Student: Which surface of the target, an LLM class flavin-dependent oxidoreductase, does this minibinder cover?

Target: MGIHALGYVAETRERAVEEFYPGYAASFTKIGRERGWPPITRDHFESQIGPTGALVIGDVEEVAEKVLRHSEALGGLSRFSFQLDVAGLTHEQLMNAIDLLGNKVSPIVNKKLS

Starting binder: MKVYAYKEGDYVVIRYEGKKRRKVDKIKIKLPVDVSVYEEGDKALIIIEIPLGDPKNTISIRYYVNLNN

Co-folded model of the target and the binder:
Amino acid sequence: MGIHALGYVAETRERAVEEFYPGYAASFTKIGRERGWPPITRDHFESQIGPTGALVIGDVEEVAEKVLRHSEALGGLSRFSFQLDVAGLTHEQLMNAIDLLGNKVSPIVNKKLS
Amino acid sequence: MKVYAYKEGDYVVIRYEGKKRRKVDKIKIKLPVDVSVYEEGDKALIIIEIPLGDPKNTISIRYYVNLNN
Repeated sequence: MGIHALGYVAETRERAVEEFYPGYAASFTKIGRERGWPPITRDHFESQIGPTGALVIGDVEEVAEKVLRHSEALGGLSRFSFQLDVAGLTHEQLMNAIDLLGNKVSPIVNKKLS
Repeated sequence: MKVYAYKEGDYVVIRYEGKKRRKVDKIKIKLPVDVSVYEEGDKALIIIEIPLGDPKNTISIRYYVNLNN
């Protein structure tokens, strides 16, 4: 069983939100405008990063916990896919997120699922 | 522009080679990872797969790079 998620990780939750939200909101407001939807709001975004929301965004511990929660809810995962390019991240932000996912998030998840 | 991705020792290497520019990203990841590149029109999809204990279980990191620069 696999999940494909929009996600992002930074050194703190606050940084992850501030770095991801503007591009996310711009992208999804543009899509929603064609469909007659209201603009994306900060409140809606923050509801989506909560424990039951679809976005996997936060610091290392929060992202790892949410991956584990999804794995448990699905009876185990064969793949958890992060799509990182939606929010117009700078190259440095993207590379830092890959580093944190590979070197911090993945070992935590691996230890807990092993 | 052409994009190459591979593993070199503990490093994920992503090489960008175009007419006017060349760039290399290196990211050290201690876990054994697989890296793939797929061309999709004017973009390339880069996938870095990191194991979750069992080699068949992965965290998959996906992003696009524009090939038109």

Tutor: It covers an exposed strand edge and the neighboring helices. The binder has 69 residues, so any higher number belongs to the target. Its sixth strand pairs with the target backbone from Ser78 to Leu84, while its sheet and loops lie against the helical face from His91 to Asn110. All structures and outcomes here are computed predictions, not laboratory measurements.

Student: The first step is I29V/Y63F. The binder's loop residue Ile29 touches the target's Gly102, and Tyr63, on strand six, rests against Leu94 and Ile98. Does this leave the target bound more firmly?

Tutor: No, less firmly, by prediction. Val29 and Phe63 keep the same partners, so the contacts don't explain the loss.

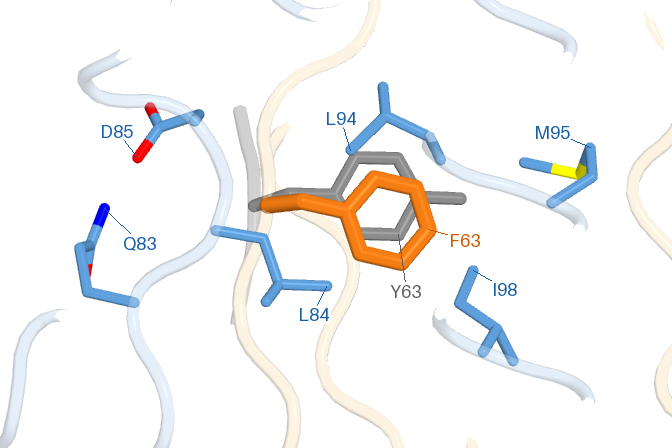
Y63F near the target's Leu94, Met95 and Ile98, with the old side chain gray, the new one orange and target residues blue. Only one of the repeated predictions is pictured each time, with dashes for its possible hydrogen bonds; a bond that most other predictions lack is treated as absent in the text.

Student: Would I29S/Y64H make binding worse or better? Ile29 sits against Gly102, and Tyr64, on strand six, against the target's Asp85.

Tutor: Worse, in the model. His64 hydrogen-bonds to Asp85, but Ser29 only grazes Asn103, and the binder's Ile27 loses Asp99. A small polar residue at 29 may cover the helix poorly, though either mutation could be responsible.

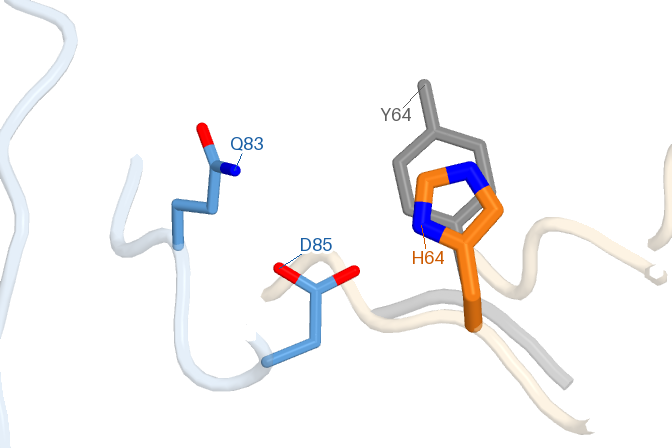
Y64H beside the target's Gln83 and Asp85.

Student: Tyr16, on strand two, hardly reaches the target's His91, and the loop backbone at Gly53 hydrogen-bonds to Asn110. Is Y16R/G53K an upgrade or a downgrade?

Tutor: A predicted upgrade, so both mutations carry forward. Arg16 lies against His91 and hydrogen-bonds to it, taking over from the binder's Lys23, and Ile14 now meets Met95. Lys53 keeps the backbone bond. Arginine's long reach plausibly helps, but neither mutation is tested alone.

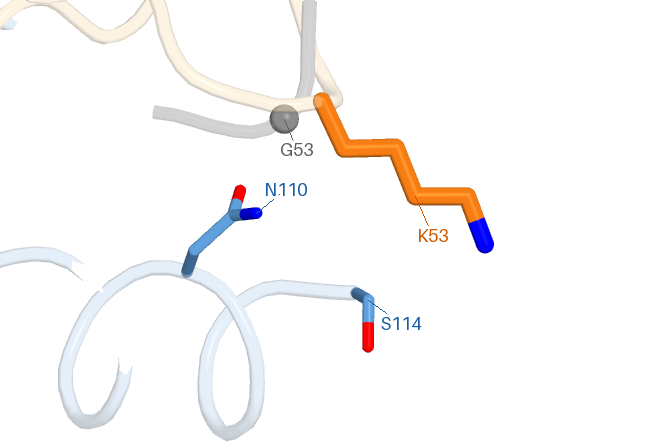
G53K near the target's Asn110 and Ser114.

Student: I'm curious about I29F, again where isoleucine meets Gly102. Does it hold the target more firmly than the best design so far?

Tutor: Yes, the prediction is firmer binding, and Phe29 is kept. It touches both Gly102 and Ile98. Glycine leaves an open patch on a helix, and the ring probably covers it while reaching the hydrophobic side chain one turn away.

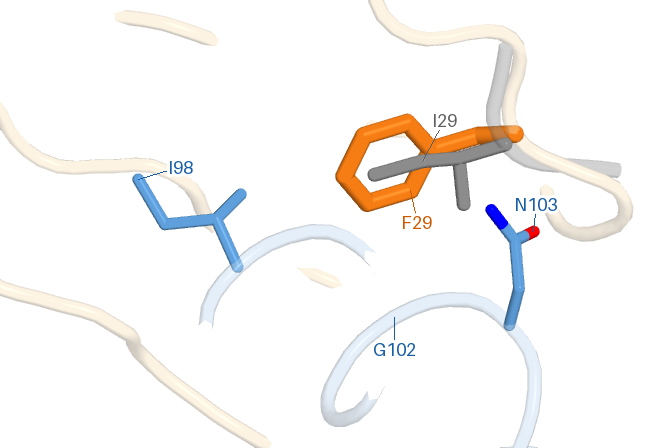
I29F with the target's Ile98, Gly102 and Asn103.

Student: Asp25, on strand three, hydrogen-bonds to the target's His91 and contacts Met95. Lys30's loop backbone bonds to Asn103. Would D25Y/K30F be worse or better?

Tutor: Far worse, as computed. Tyr25 touches both partners but loses the hydrogen bond. Phe30 keeps its backbone bond and leans on Asn103, while the binder's Leu31 and Ile50 come away from Ser106, and Leu31 from Pro107 too. Two bulky rings may disturb the fit along the helix.

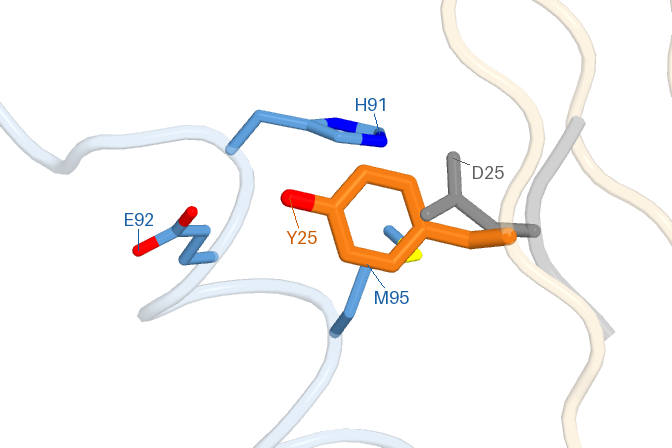
D25Y beside the target's His91, Glu92 and Met95.

Student: Is I27H/N57Y an upgrade or a downgrade? Ile27, on strand three, contacts Met95, Ile98 and Asp99, and loop residue Asn57 skims Leu77, Ser78 and Leu113.

Tutor: Neither; a predicted sideways move, and it isn't kept. Tyr57 settles against all three neighbors, but His27 loses Asp99, and packing thins around His91 and Met95. Gains and losses may cancel.

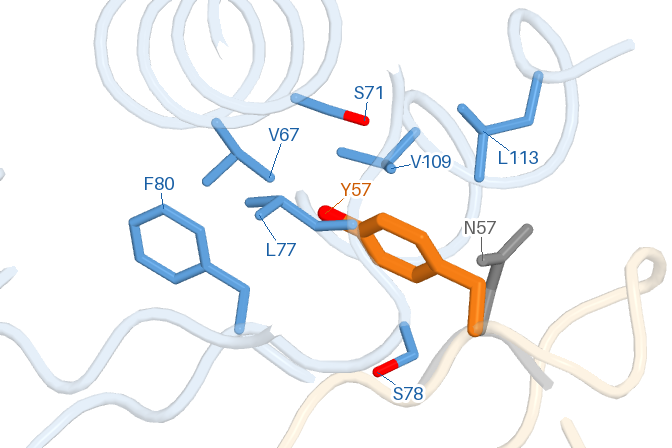
N57Y among the target's Leu77, Ser78 and Leu113.

Student: Lys30 has its backbone bond to Asn103, and Ile50, on strand five, touches the target's Ser106. Does K30H/I50R give a firmer hold?

Tutor: No, a weaker one is expected. His30 keeps the bond and adds contact with Asn103, and Arg50 hydrogen-bonds to Ser106. However, the binder's Leu31 loses Ser106 and Ile27 loses Met95. The new polar contacts perhaps fail to repay the lost packing.

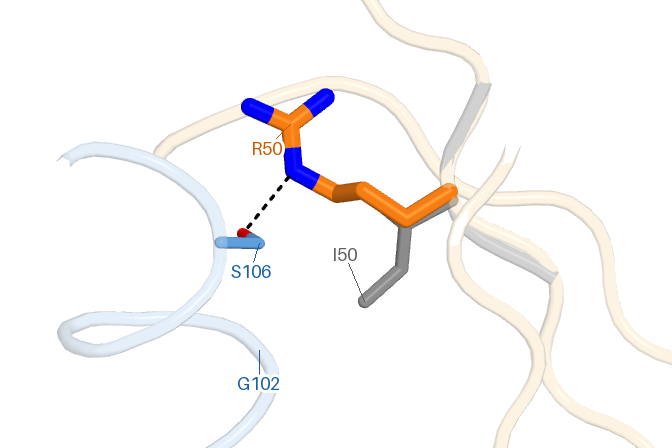
I50R near the target's Gly102 and Ser106.

Student: Arg16 and Asp25 both meet the target's His91, the aspartate through a hydrogen bond. Hypothetically, would R16E/D25A worsen binding or improve it?

Tutor: Worsen it, by prediction. Glu16 scarcely reaches His91, Ala25 touches only Met95, and contacts at Ser106 and Pro107 fall away. The binder's Lys23 returns to His91, but apparently cannot replace a hydrogen-bonding partner.

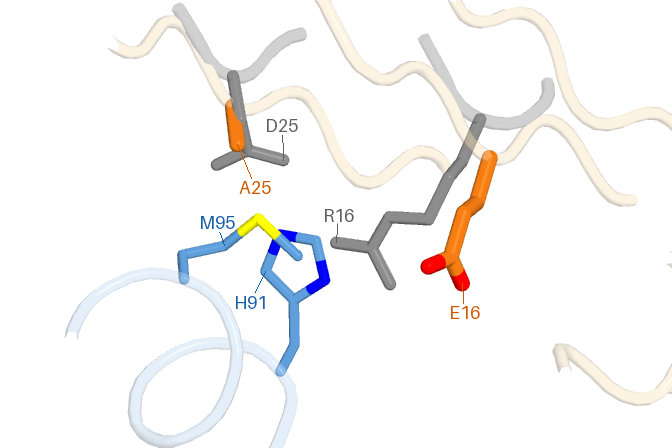
R16E/D25A beside the target's His91 and Met95.

Student: Thr58, on strand six, pairs backbone to backbone with the target's Ser78 and Phe80. Is T58S an upgrade or a downgrade?

Tutor: A modelled downgrade. Ser58 keeps the pairing and Asn57 gains a bond to Leu77's backbone, but Leu31 slips off Ser106 and Pro107, and Asp25 sits less closely against His91. Threonine's branching favors strands, so serine might loosen this particular design.

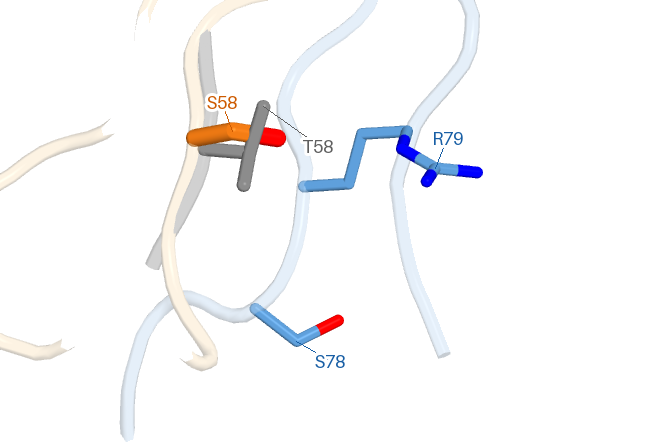
T58S next to the target's Ser78 and Arg79.

Student: Asn57 only brushes Leu77, Ser78 and Leu113, while Tyr64 touches Asp85 and bonds to it through the backbone. Does N57Q/Y64F bind more firmly?

Tutor: No, less firmly, in the prediction. Gln57 hydrogen-bonds to Leu77's backbone and Phe64 retains the Asp85 contacts. The cost may lie farther away, where the binder's Lys30 loses its bond to Asn103 and Leu31 leaves Ser106.

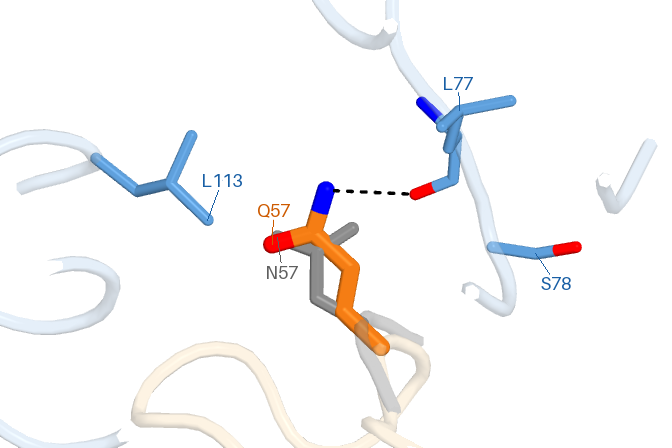
N57Q with the target's Leu77, Ser78 and Leu113.

Student: Pro51, on strand five, has no lasting contact with the target, and Thr58 pairs with Ser78 and Phe80. Would P51F/T58S be worse or better?

Tutor: Better, as computed, and both mutations join the best design so far. Ser58 pairs as before, and Phe51 has no consistent target partner either. Since T58S alone does worse, the gain points to Phe51, at least alongside Ser58. The contacts don't explain it, but replacing proline restores a backbone NH and may steady the binder's own sheet.

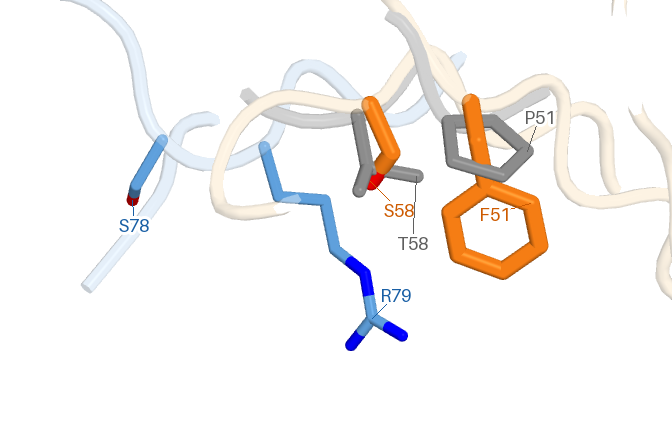
P51F/T58S with the target's Ser78 and Arg79.

Student: Is S58G/S60Q an upgrade or a downgrade? Both serines pair with the target strand, and Ser60 also contacts Arg79 and Ser81.

Tutor: Neither, by prediction, so the serines stay. The pairing survives and Gln60 adds a hydrogen bond to Ser81, while the binder's Ile48 loses Ile98. Glycine's flexibility could offset the added bond.

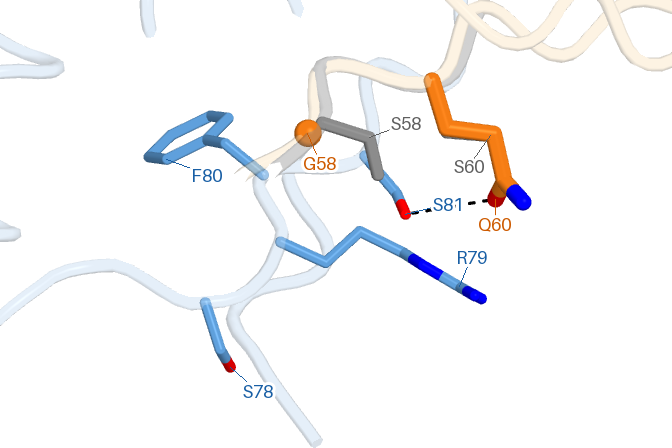
S58G/S60Q along the target's Ser78, Arg79, Phe80 and Ser81.

Student: Glu39, on strand four, makes no regular contact with the target. Does E39D tighten binding?

Tutor: No, predicted binding is about as firm, and Glu39 stays. Aspartate keeps the charge and also finds no target partner, which probably explains why little changes.

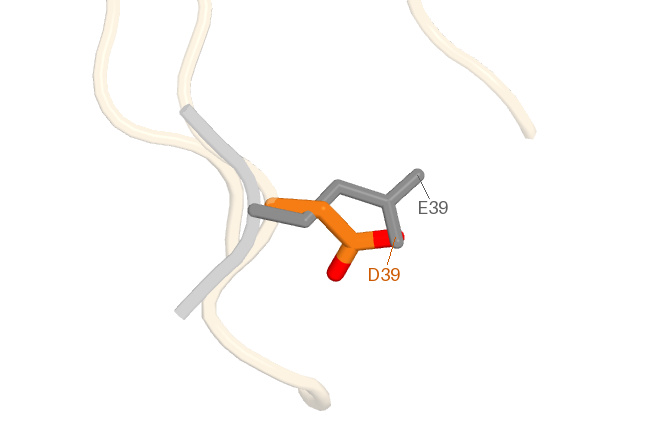
E39D, with no target residue close enough to draw.

Student: Would N57Q/Y64F be worse or better now that Phe51 and Ser58 are present? Asn57 still skims Leu77, Ser78 and Leu113, and Tyr64 rests on Asp85.

Tutor: Neither, in the model, and it isn't adopted. Gln57 again bonds to Leu77's backbone, and Phe64 touches Asp85 with a backbone bond as well. This time the distant contacts hold, suggesting that the pair's effect depends on the surrounding binder.

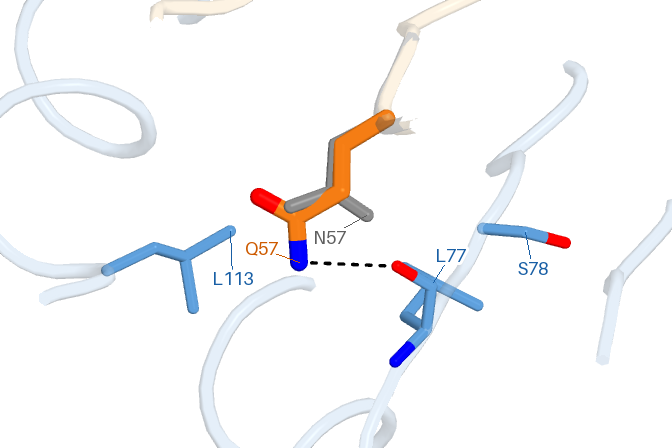
N57Q beside the target's Leu77, Ser78 and Leu113.

Student: On strand six, Arg62 pairs with the target's Phe82 and Leu84, and Tyr63 covers Leu94, Met95 and Ile98. Is R62W/Y63V an upgrade or a downgrade?

Tutor: A predicted downgrade. Trp62 keeps the pairing and reaches the target's His4 and Ser81, but Val63 misses Met95. The smaller side chain may underfill that hydrophobic patch, though the tryptophan could share the blame.

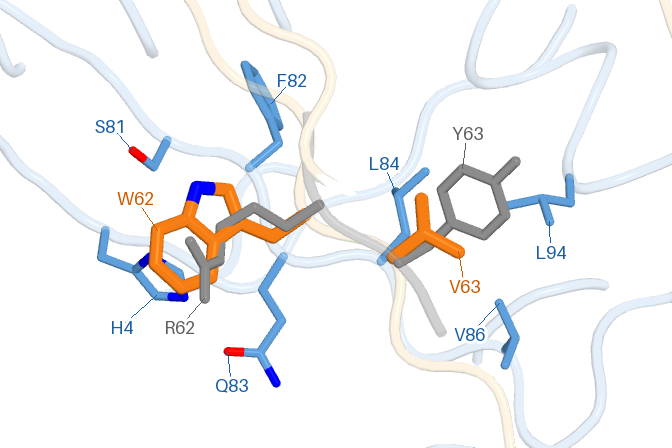
R62W/Y63V near the target's His4, Ser81, Phe82, Leu84 and Leu94.

Student: What about L52G/R62P? Loop residue Leu52 touches the target's Asn110, and Arg62 has that backbone pairing. Is the hold firmer?

Tutor: No, it is expected to be looser. Pro62 loses the pairing and only grazes Ser81 and Phe82, likely because proline has no backbone NH to donate. Gly52 hardly meets Asn110, Lys53 loses its bond there, and Phe29 leaves Ile98, so both mutations may contribute.

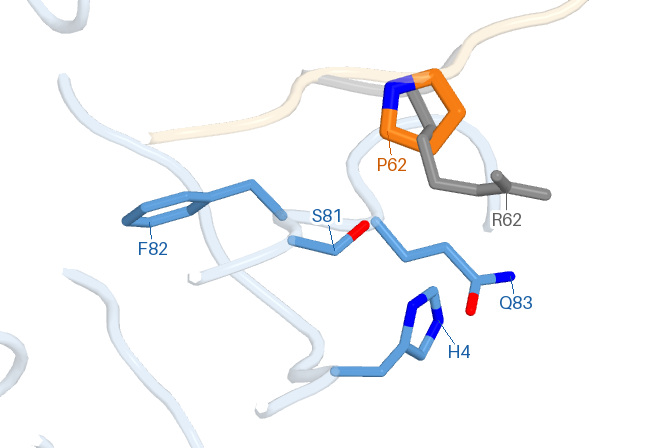
R62P by the target's His4, Ser81, Phe82 and Gln83.

Student: Lys20 sits in a binder loop with no steady partner on the target. Would K20H make binding worse or better?

Tutor: Neither, as modelled, so Lys20 remains. His20 doesn't engage the target either, so the swap presumably matters little.

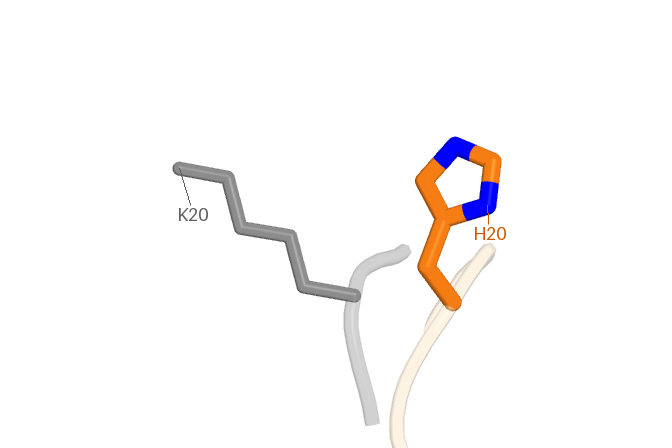
K20H, with the old binder laid onto the new pose and no target residue near enough to draw.

Student: Asp10 is another loop residue without a regular target contact. Is D10H an upgrade or a downgrade?

Tutor: A sideways move, by prediction, and Asp10 stays. His10 gains no partner, and the negative charge there seems unimportant to the interface.

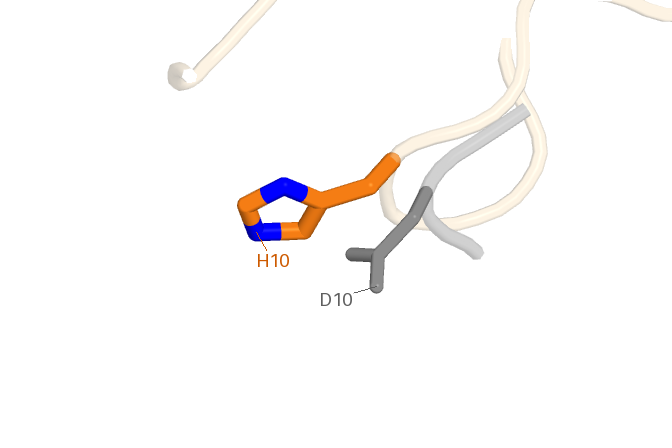
D10H, with no target residue within drawing distance.

Student: Asp25 hydrogen-bonds to His91 and lies against it and Met95, while Leu52 touches Asn110. Does D25N/L52S leave the target bound more firmly?

Tutor: No, less firmly, as computed. Asn25 keeps the hydrogen bond and Met95 but loses its close fit against His91. Ser52 still touches Asn110, yet Lys53's backbone bond disappears. Either the missing charge or a looser loop could be responsible.

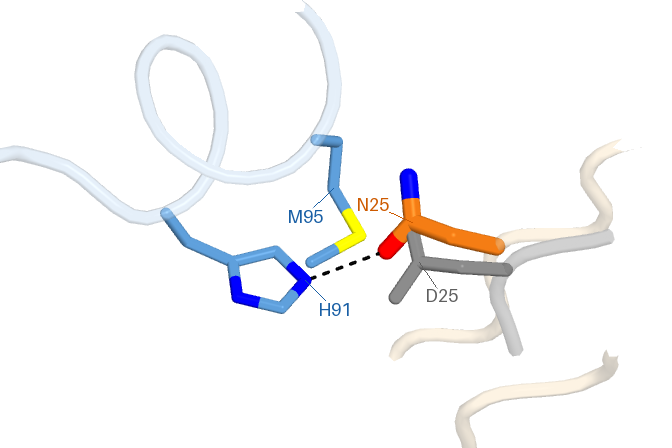
D25N beside the target's His91 and Met95.

Student: Which design is best overall?

Tutor: The one carrying Y16R/I29F/P51F/G53K/T58S. It is predicted to bind far better than the start, with a confidently modelled interface.

Final binder: MKVYAYKEGDYVVIRREGKKRRKVDKIKFKLPVDVSVYEEGDKALIIIEIFLKDPKNSISIRYYVNLNN

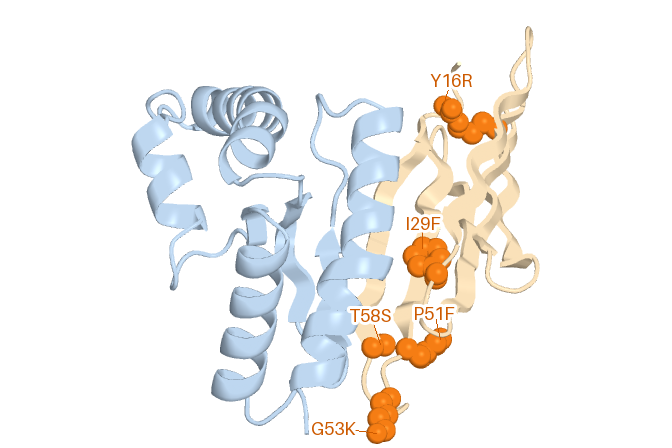
The whole final complex, with the target pale blue, the binder pale orange and the side chains that differ from the start as orange spheres.

Student: So what does this target want from a binder?

Tutor: The predictions favor an edge strand whose backbone at 58, 60 and 62 pairs with the target's Ser78, Phe80, Phe82 and Leu84. Alternating with those positions, the binder's Ile59, Ile61 and Tyr63 supply hydrophobic bulk against Phe82, Leu84 and the helices, while Glu49 forms a salt bridge with Arg79.

On the helical face, they favor an aromatic ring at binder position 29 over Ile98 and Gly102, the clearest single gain. They also favor hydrogen-bonding partners for His91, here Arg16 and Asp25, loop backbones that reach Asn103 and Asn110, and Leu31 against Ser106 and Pro107. Within the binder, phenylalanine is preferred to proline at 51.

They argue against proline in the pairing strand, smaller side chains at 29 or 52, and replacing Asp25, Lys30 or Tyr63, although those warnings all come from paired mutations. An added hydrogen bond often brings no predicted gain, especially when packing is lost elsewhere.